Side-chain replacements in a nanobody against a bacterial DUF2442 domain-containing protein

The nanobody covered a mixed surface on its target, a bacterial DUF2442 domain-containing protein. Strands bearing acidic and nonpolar side chains lay beside a helix with an arginine and loops with aromatic residues.

Target sequence: MNSPSLYPENERPVEAWCDLHNVHVRLADGREVITPLWWYPSLYDASPAQRNNIELMLAGVHWPDVDEDLSIRGMLAGWKYPKAKAPEKAA

Starting nanobody sequence: EVQLLESGGGEVQPGGSLRLSCAASGFKHGMGSMSWYRQAPGKQREWVSTIKRKGKPYYAESVKGRFTISRDNAKNTLYLQMSSLRAEDTAVYYCAKGPPFHFFFPDEEAVDYWGQGTLVTVKP

Here is the predicted structure of the unmutated complex.
Amino acid sequence: MNSPSLYPENERPVEAWCDLHNVHVRLADGREVITPLWWYPSLYDASPAQRNNIELMLAGVHWPDVDEDLSIRGMLAGWKYPKAKAPEKAA
Amino acid sequence: EVQLLESGGGEVQPGGSLRLSCAASGFKHGMGSMSWYRQAPGKQREWVSTIKRKGKPYYAESVKGRFTISRDNAKNTLYLQMSSLRAEDTAVYYCAKGPPFHFFFPDEEAVDYWGQGTLVTVKP
């Protein structure tokens, strides 16, 4: 039986999409969390169609084509994969 | 409508083996990451293992080498093969959909759905 009170409503994803450079997730409280695609090599290397085939989870986002999960708490904490390499910095 | 139903629990001697199953139904899309958790008497529920949609498994250090998670996506069924069982493995074992598997952080609060649990007792 699903428990309604363990995961905070304000962190629940309600919409997600990718553009050319970023992952976007809208939360139930109206915030939008934006993190760079280059943080996640599987998504960075994926086609736009693969990046936008998305399944929402209670507390995260799943991409079936590349079998990738991101947690909302991980996005908010700024976690990027160790193998992620910034493509080109403003310097 | 989403249901997770565990089976296969029981009593075993130390060093014995059991195979747990979890039948899943009611998902609009196939199963994503699926997990096993367990709760020993008087303790908090703890993560045991997660398997990703394409079959890559991850294990808690305490069970690595003794437990094998697997899945049959055609049957929407998750398995846990347990061997070399010890007294500390005695617990109720729960099937779970999720949590999102990001940076090896199996956040129990982020589990989408839980099963009812199946009891595993390893005799002293």
């Amino acid at each position: 039986m699903n428990s309604p009170s363990l995961y905070p409503e304000n962190e629940r994803p309600v919409e997600a999409w990718c553009d050319l450079h970023n992952v976007h997730v809208r939360l139930a409280d109206g915030r939008e969390v934006i993190t760079p695609l280059w943080w996640y090599p599987s998504l960075y290397d994926a086609s736009p169609a693969q990046r936008n085939n998305i399944e929402l989870m209670l507390a995260g986002v799943h991409w079936p084509d590349v079998d990738e999960d991101l947690s909302i708490r991980g996005m908010l904490a700024g976690w990027k994969y160790p193998k992620a390499k910034a493509p080109e910095k403003a310097a | 409508e989403v249901q997770l139903l565990e089976s296969g629990g029981g009593e075993v001697q130390p060093g014995g083996s059991l195979r747990l199953s979890c039948a899943a139904s009611g998902f609009k899309h196939g199963m994503g990451s699926m997990s096993w958790y367990r709760q020993a008497p008087g303790k908090q529920r703890e993560w045991v293992s997660t398997i990703k949609r394409k079959g890559k498994p991850y294990y808690a250090e305490s069970v690595k080498g003794r437990f094998t998670i697997s899945r049959d996506n055609a049957k929407n069924t998750l398995y846990l093969q347990m061997s070399s069982l010890r007294a500390e493995d005695t617990a109720v074992y729960y099937c779970a959909k999720g949590p999102p598997f990001h940076f090896f952080f199996p956040d129990e609060e982020a589990v989408d759905y839980w099963g009812q649990g199946t009891l595993v007792t390893v005799k002293p």

All structures and changes in binding were predicted by computation, and none was confirmed by measurement. Residues are numbered sequentially along each chain, not by an antibody scheme.

In the starting model, the nanobody's CDR2 loop met the acidic strands, with Lys52 and Arg53 forming salt bridges to target Glu68 and Glu55, respectively. CDR3 reached across target Met57, Ser71, Arg73 and Trp79. Every replacement was made in the current lead, the best nanobody so far, initially the starting sequence.

1. p.Gly32Tyr + p.His102Gly + p.Asp107Ser was predicted to diminish affinity greatly. In the lead, Gly32 grazed target His62, His102 rested on target Leu70, Ser71 and Gly74, and Asp107 formed a salt bridge with target Arg73. The variant could not be placed reliably, and no single replacement could be blamed.

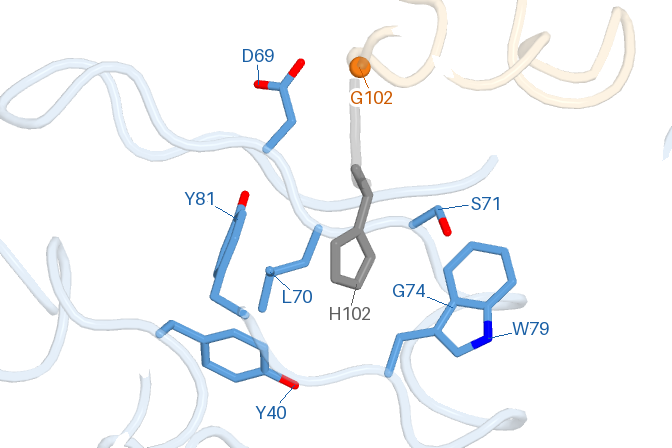
p.His102Gly is overlaid on the earlier pose, with the old side chain gray, the new residue orange and target residues, including Leu70, Ser71 and Gly74, blue. In every panel, a dashed line is a polar contact in that particular model; only those that persist from model to model count as bonds in the text.

2. With p.Ser33Arg + p.Phe103Tyr + p.Glu109Arg, the nanobody was expected to bind more loosely. Ser33 had hydrogen-bonded to target Asp69, Phe103 had lain against target Trp79, Lys80 and Tyr81, and Glu109 had paired with target Arg73. Reversing that last charge may have caused repulsion, but the pose was uncertain and the three effects were inseparable.

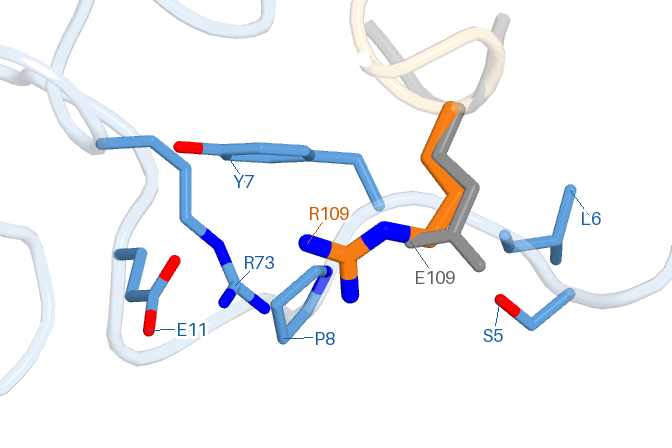
p.Glu109Arg is shown with target Leu6, Tyr7 and Arg73.

3. For p.Asp112Asn, the computed binding outlook was strongly negative. Asp112 had touched target Met57 and hydrogen-bonded to the backbone of target Leu58. Asparagine is similar in size but neutral, so the carboxylate may have been the better hydrogen-bond acceptor, although no dependable pose was available to check this.

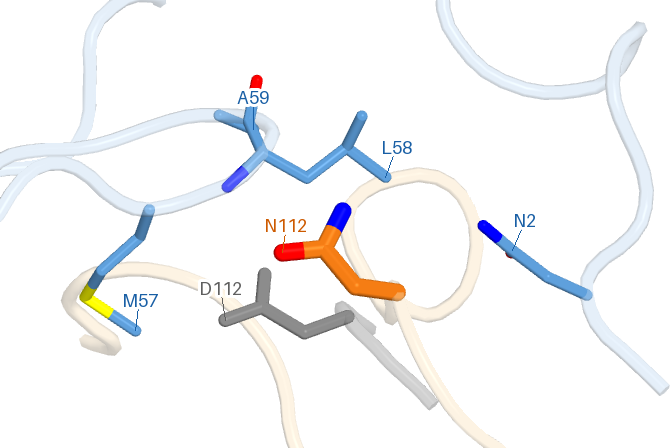
p.Asp112Asn is overlaid on the earlier pose near target Met57 and Leu58.

4. p.His102Gly alone seemed, in the prediction, to diminish affinity sharply. It removed the ring that lay on target Leu70, Ser71 and Gly74 and hydrogen-bonded to the Ser71 backbone. No trustworthy pose emerged, suggesting that this particular lead relied on those contacts or on the restraint histidine gave its loop.

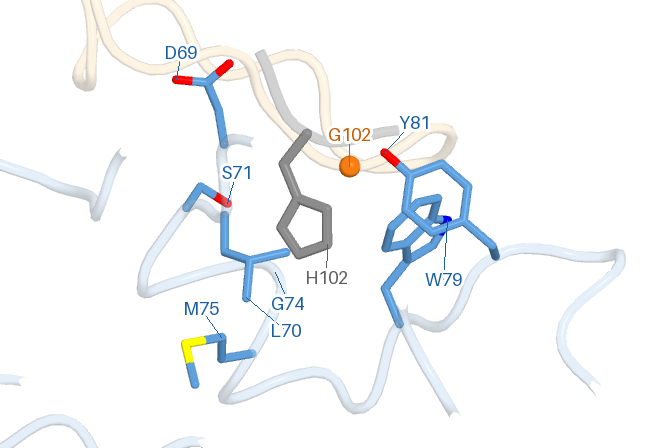
p.His102Gly is shown with target Leu70, Ser71 and Gly74.

5. Once p.Phe101Glu was introduced, the nanobody was predicted to bind far more loosely. Phe101 had hydrogen-bonded to target Asp69 through its backbone, which glutamate could in principle also do. The new arrangement was unresolved, but placing one carboxylate near another plausibly caused repulsion.

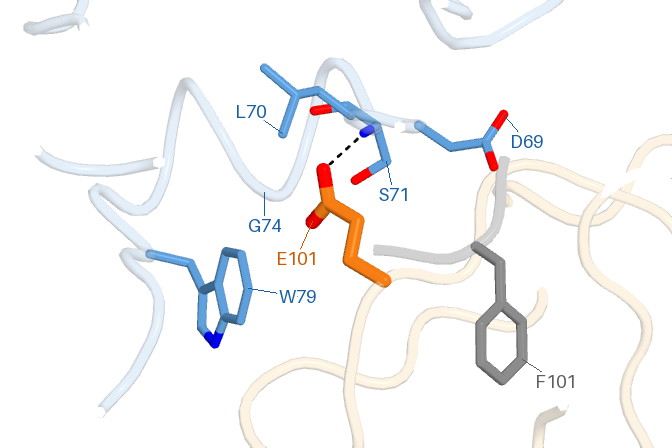
p.Phe101Glu is shown with target Asp69, Leu70 and Trp79.

6. The predicted outlook for p.Pro100Glu + p.Phe101Glu + p.His102Gly was strongly negative. The design combined two individually harmful replacements with the loss of Pro100, which had nestled against target Met57, Gly60 and Ser71. Two added acids near target Asp69 probably suited the site poorly, though no reliable pose showed where they went.

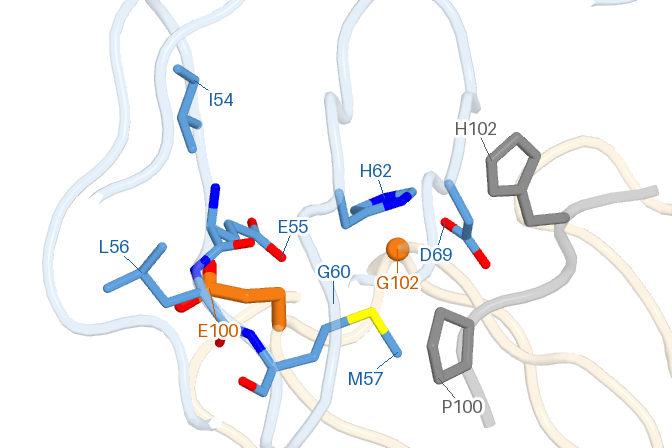
p.Pro100Glu and p.His102Gly are overlaid on the earlier pose with target Met57, Gly60 and Asp69.

7. p.His29Phe + p.Pro99Ala + p.Asp107Glu was computed to diminish affinity greatly. His29 had leaned on target Glu55, Pro99 had brushed target Met57 and Asp69, and Asp107 had paired with target Arg73. A nonpolar ring beside an acid, a looser loop or a longer acidic side chain could each have contributed, but the complex was too uncertain to tell.

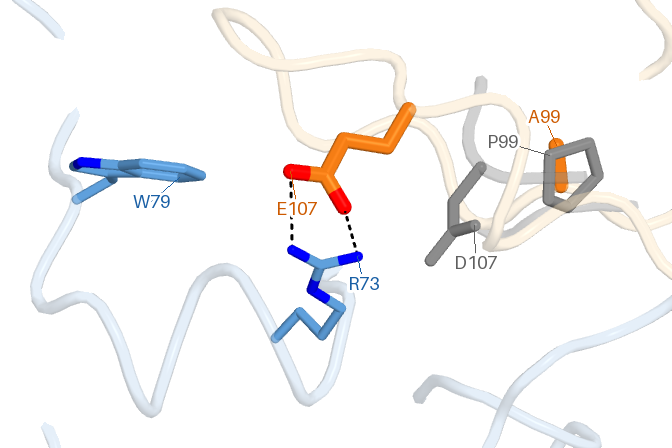
p.Asp107Glu and p.Pro99Ala are shown with target Arg73 and Trp79.

8. With p.Pro100Phe, the nanobody was expected to bind more loosely. Phenylalanine gave up proline's contacts with target Met57, Gly60 and Ser71 and only grazed target Asp69. Its neighbors Phe101 and His102 also lost their hydrogen bonds to the target, suggesting that the larger ring fitted poorly and disturbed the loop.

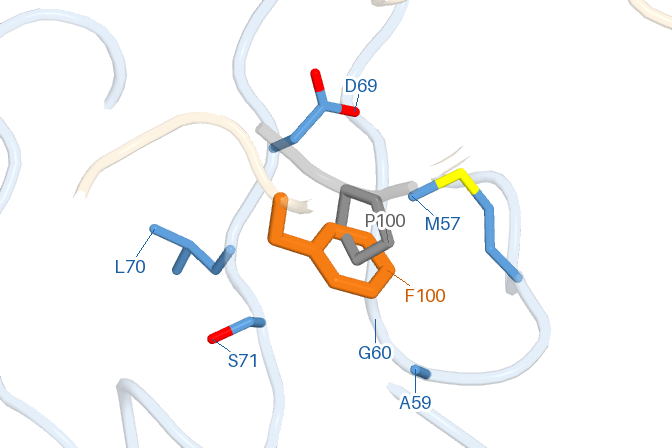
p.Pro100Phe is shown with target Met57, Gly60 and Asp69.

9. For p.Pro100Asn, the modelled outlook was negative. Asparagine found no lasting contact, and the nanobody shifted. New contacts, including Phe104 against target Trp79, apparently did not repay the loss of those from His29 and Arg53 to target Glu55 and from Phe101 to target Asp69.

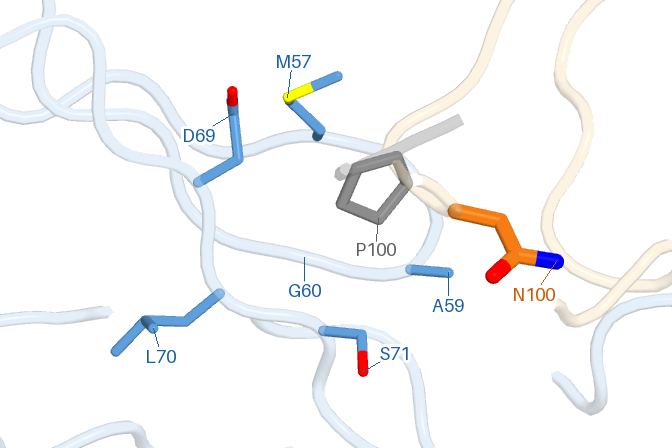
p.Pro100Asn is shown with target Met57, Gly60 and Ser71.

10. p.Asp107Ile was predicted to diminish affinity markedly. A nonpolar side chain cannot form the salt bridge that aspartate had made with target Arg73. That pairing may have helped to position CDR3 in this lead, since the variant had no well-defined placement.

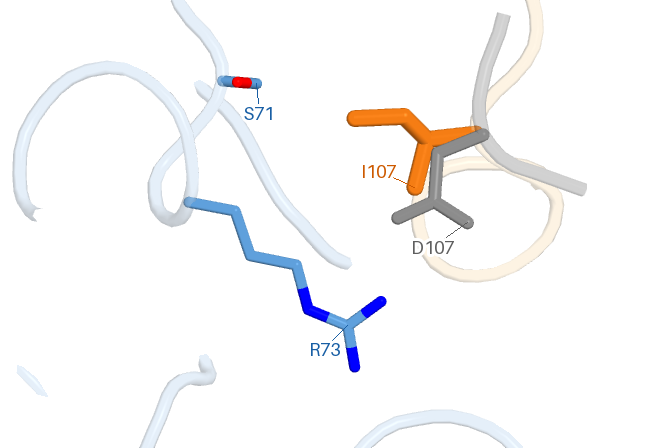
p.Asp107Ile is overlaid on the earlier pose beside target Ser71 and Arg73.

11. Once p.His29Arg + p.Lys54Pro + p.Pro100Tyr was introduced, modelled binding became looser. In a shifted pose, Arg29 touched target Pro64 and formed a salt bridge with target Asp65. However, Pro54, which lacks a backbone amide hydrogen, lost lysine's hydrogen bonds to target Asp65 and Asp67, and Tyr100 scarcely reached target Asp69. Together, the losses seemingly outweighed the new charge pair.

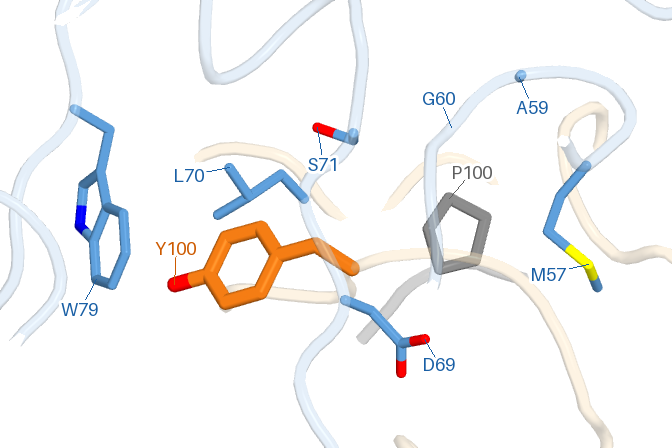
p.Pro100Tyr is shown with target Met57, Asp69 and Ser71.

12. The computed outlook for p.Lys54Asp was negative. Aspartate kept the backbone hydrogen bond to target Asp67 but brought a like charge close to it and lost lysine's bond to the backbone of target Asp65. The salt bridge from Arg53 to target Glu55 also disappeared. Repulsion from this acidic patch was a likely cause.

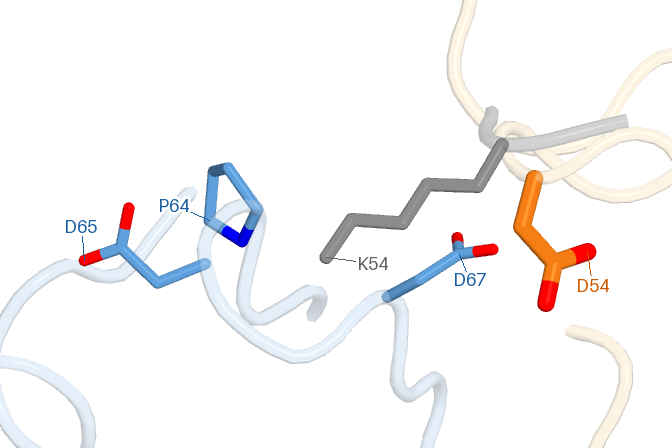
p.Lys54Asp is shown with target Pro64, Asp65 and Asp67.

13. p.Arg53Gly + p.Phe103Thr + p.Glu109Asn was predicted to enhance affinity, and the design became the current lead. Gly53 gave up the salt bridge to target Glu55 but kept the backbone bond to target Asp67, while Thr103 retained only target Trp79 among phenylalanine's partners. Asn109 stayed against target Leu6 and exchanged the salt bridge to target Arg73 for a backbone hydrogen bond to target Ser5. Elsewhere, His29, Pro100 and Ala110 gained contacts with target Pro64, Ala59 and Tyr7, respectively. Smaller side chains may have let the loops settle closer, but none could be credited alone.

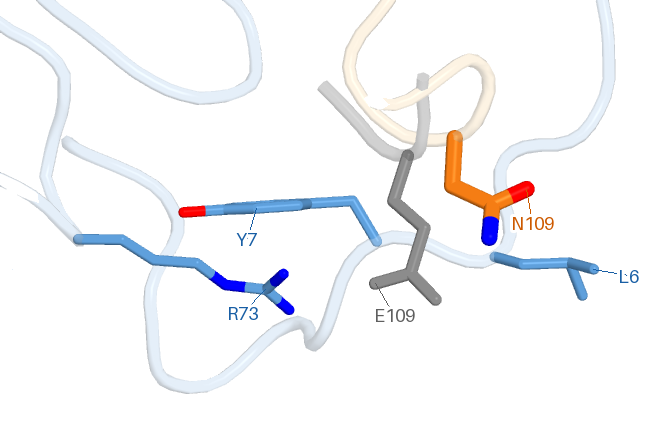
p.Glu109Asn is shown with target Leu6, Tyr7 and Arg73.

14. With p.Pro100Glu, the nanobody was expected to bind far more loosely than the new lead. Proline had fitted against target Met57, Ala59, Gly60, Asp69 and Ser71, whereas glutamate merely brushed the last two. The pose moved, and Phe101 and His102 lost their hydrogen bonds to the target. A flexible acid was probably ill suited to a partly nonpolar site bordered by aspartate.

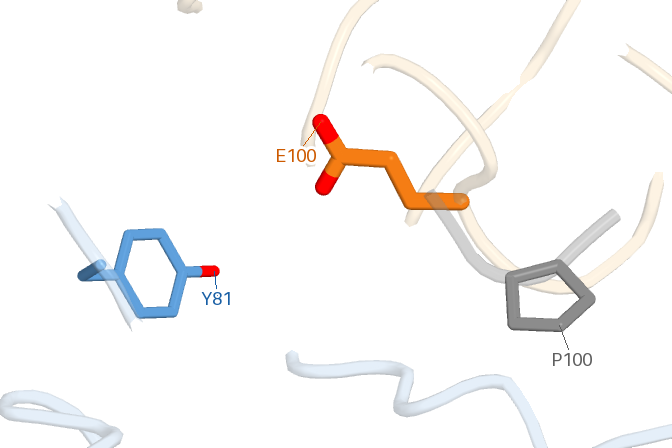
p.Pro100Glu is shown with target Tyr81, with the old nanobody overlaid on the new pose.

15. For p.Tyr113Trp, the predicted outlook was negative. Neither aromatic residue made a persistent contact with the target, so direct interactions did not explain the result. The effect was presumably indirect, as His29, Phe101 and Thr103 lost contacts with target Glu55, Asp69 and Trp79, respectively.

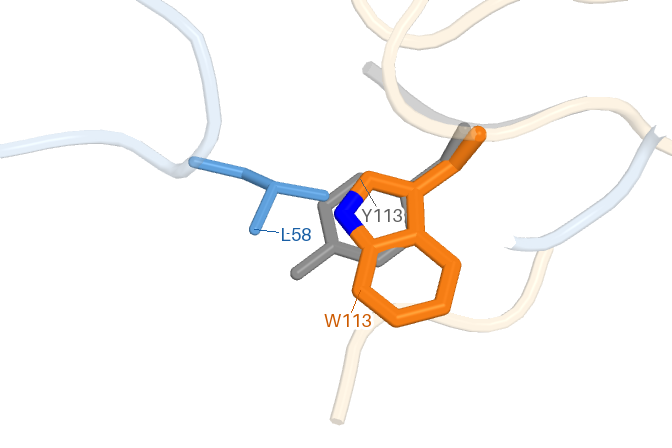
p.Tyr113Trp is shown with target Leu58, with the old nanobody overlaid on the new pose.

16. p.His102Gly was computed to enhance affinity greatly and was carried into the current lead. Histidine had lain on target Leu70, Ser71, Gly74 and Trp79, while glycine only skimmed target Glu68, Asp69 and Tyr81. Lys52 switched its salt bridge from target Glu68 to Asp69 and settled against target Asp67, and Lys54 bonded to the backbone of target Asp65, although Asp107 lost its pairing with target Arg73. The same replacement had been very harmful in design 4, so its value depended on the changes from design 13. Those may have let a more flexible CDR3 find a better fit.

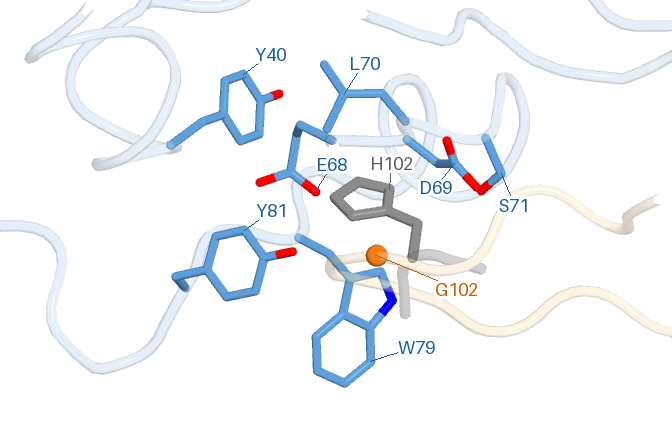
p.His102Gly is shown with target Glu68, Asp69, Ser71 and Tyr81.

17. Once p.Pro100Ile was introduced, the nanobody was predicted to bind far more loosely. Isoleucine kept most of proline's partners, exchanging target Ala59 for Leu70, yet the hydrogen bonds from Phe101 to target Asp69 and from Lys54 to target Asp65 were lost. Nonpolar contact alone thus seemed insufficient, and proline's constrained backbone probably mattered too.

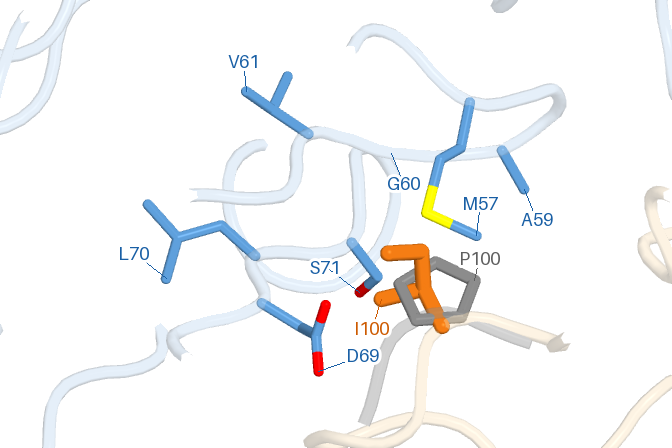
p.Pro100Ile is shown with target Met57, Gly60, Asp69 and Leu70.

The best overall was design 16, which carried p.Arg53Gly + p.His102Gly + p.Phe103Thr + p.Glu109Asn. It was predicted to bind far better than the starting nanobody, with a confidently modelled interface.

Final sequence: EVQLLESGGGEVQPGGSLRLSCAASGFKHGMGSMSWYRQAPGKQREWVSTIKGKGKPYYAESVKGRFTISRDNAKNTLYLQMSSLRAEDTAVYYCAKGPPFGTFFPDENAVDYWGQGTLVTVKP

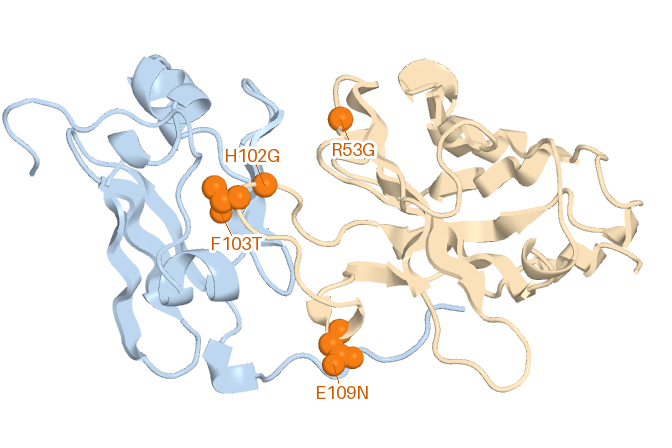
The final complex is shown with the target pale blue, the nanobody pale orange and the replaced residues as orange spheres.

The predictions favored a binder built around Pro100, seated against target Met57, Ala59, Gly60, Asp69 and Ser71, with the Phe101 backbone bonded to target Asp69. Aromatic, polar, acidic and branched replacements for this proline all fared worse. The target's acidic residues were met by basic or polar partners: Lys52 and Ser33 at target Asp69, Lys54 at target Asp65 and Asp67, and Lys97 at target Glu55. Thr103 and Phe104 covered the region around target Trp79, Asn109 met target Ser5 and Leu6, and Asp112 bonded to the backbone of target Leu58.

Gly53, Thr103 and Asn109 were favored as a set, and Gly102 only in their company. The predictions argued against acids at binder positions 54, 100 and 101, asparagine at 112 and tryptophan at 113. They also favored keeping Asp107 in the starting sequence, although its salt bridge was absent from the final model. Overall, they pointed to lysines facing the acidic surface, a proline anchoring CDR3, and smaller loop residues chosen in combination.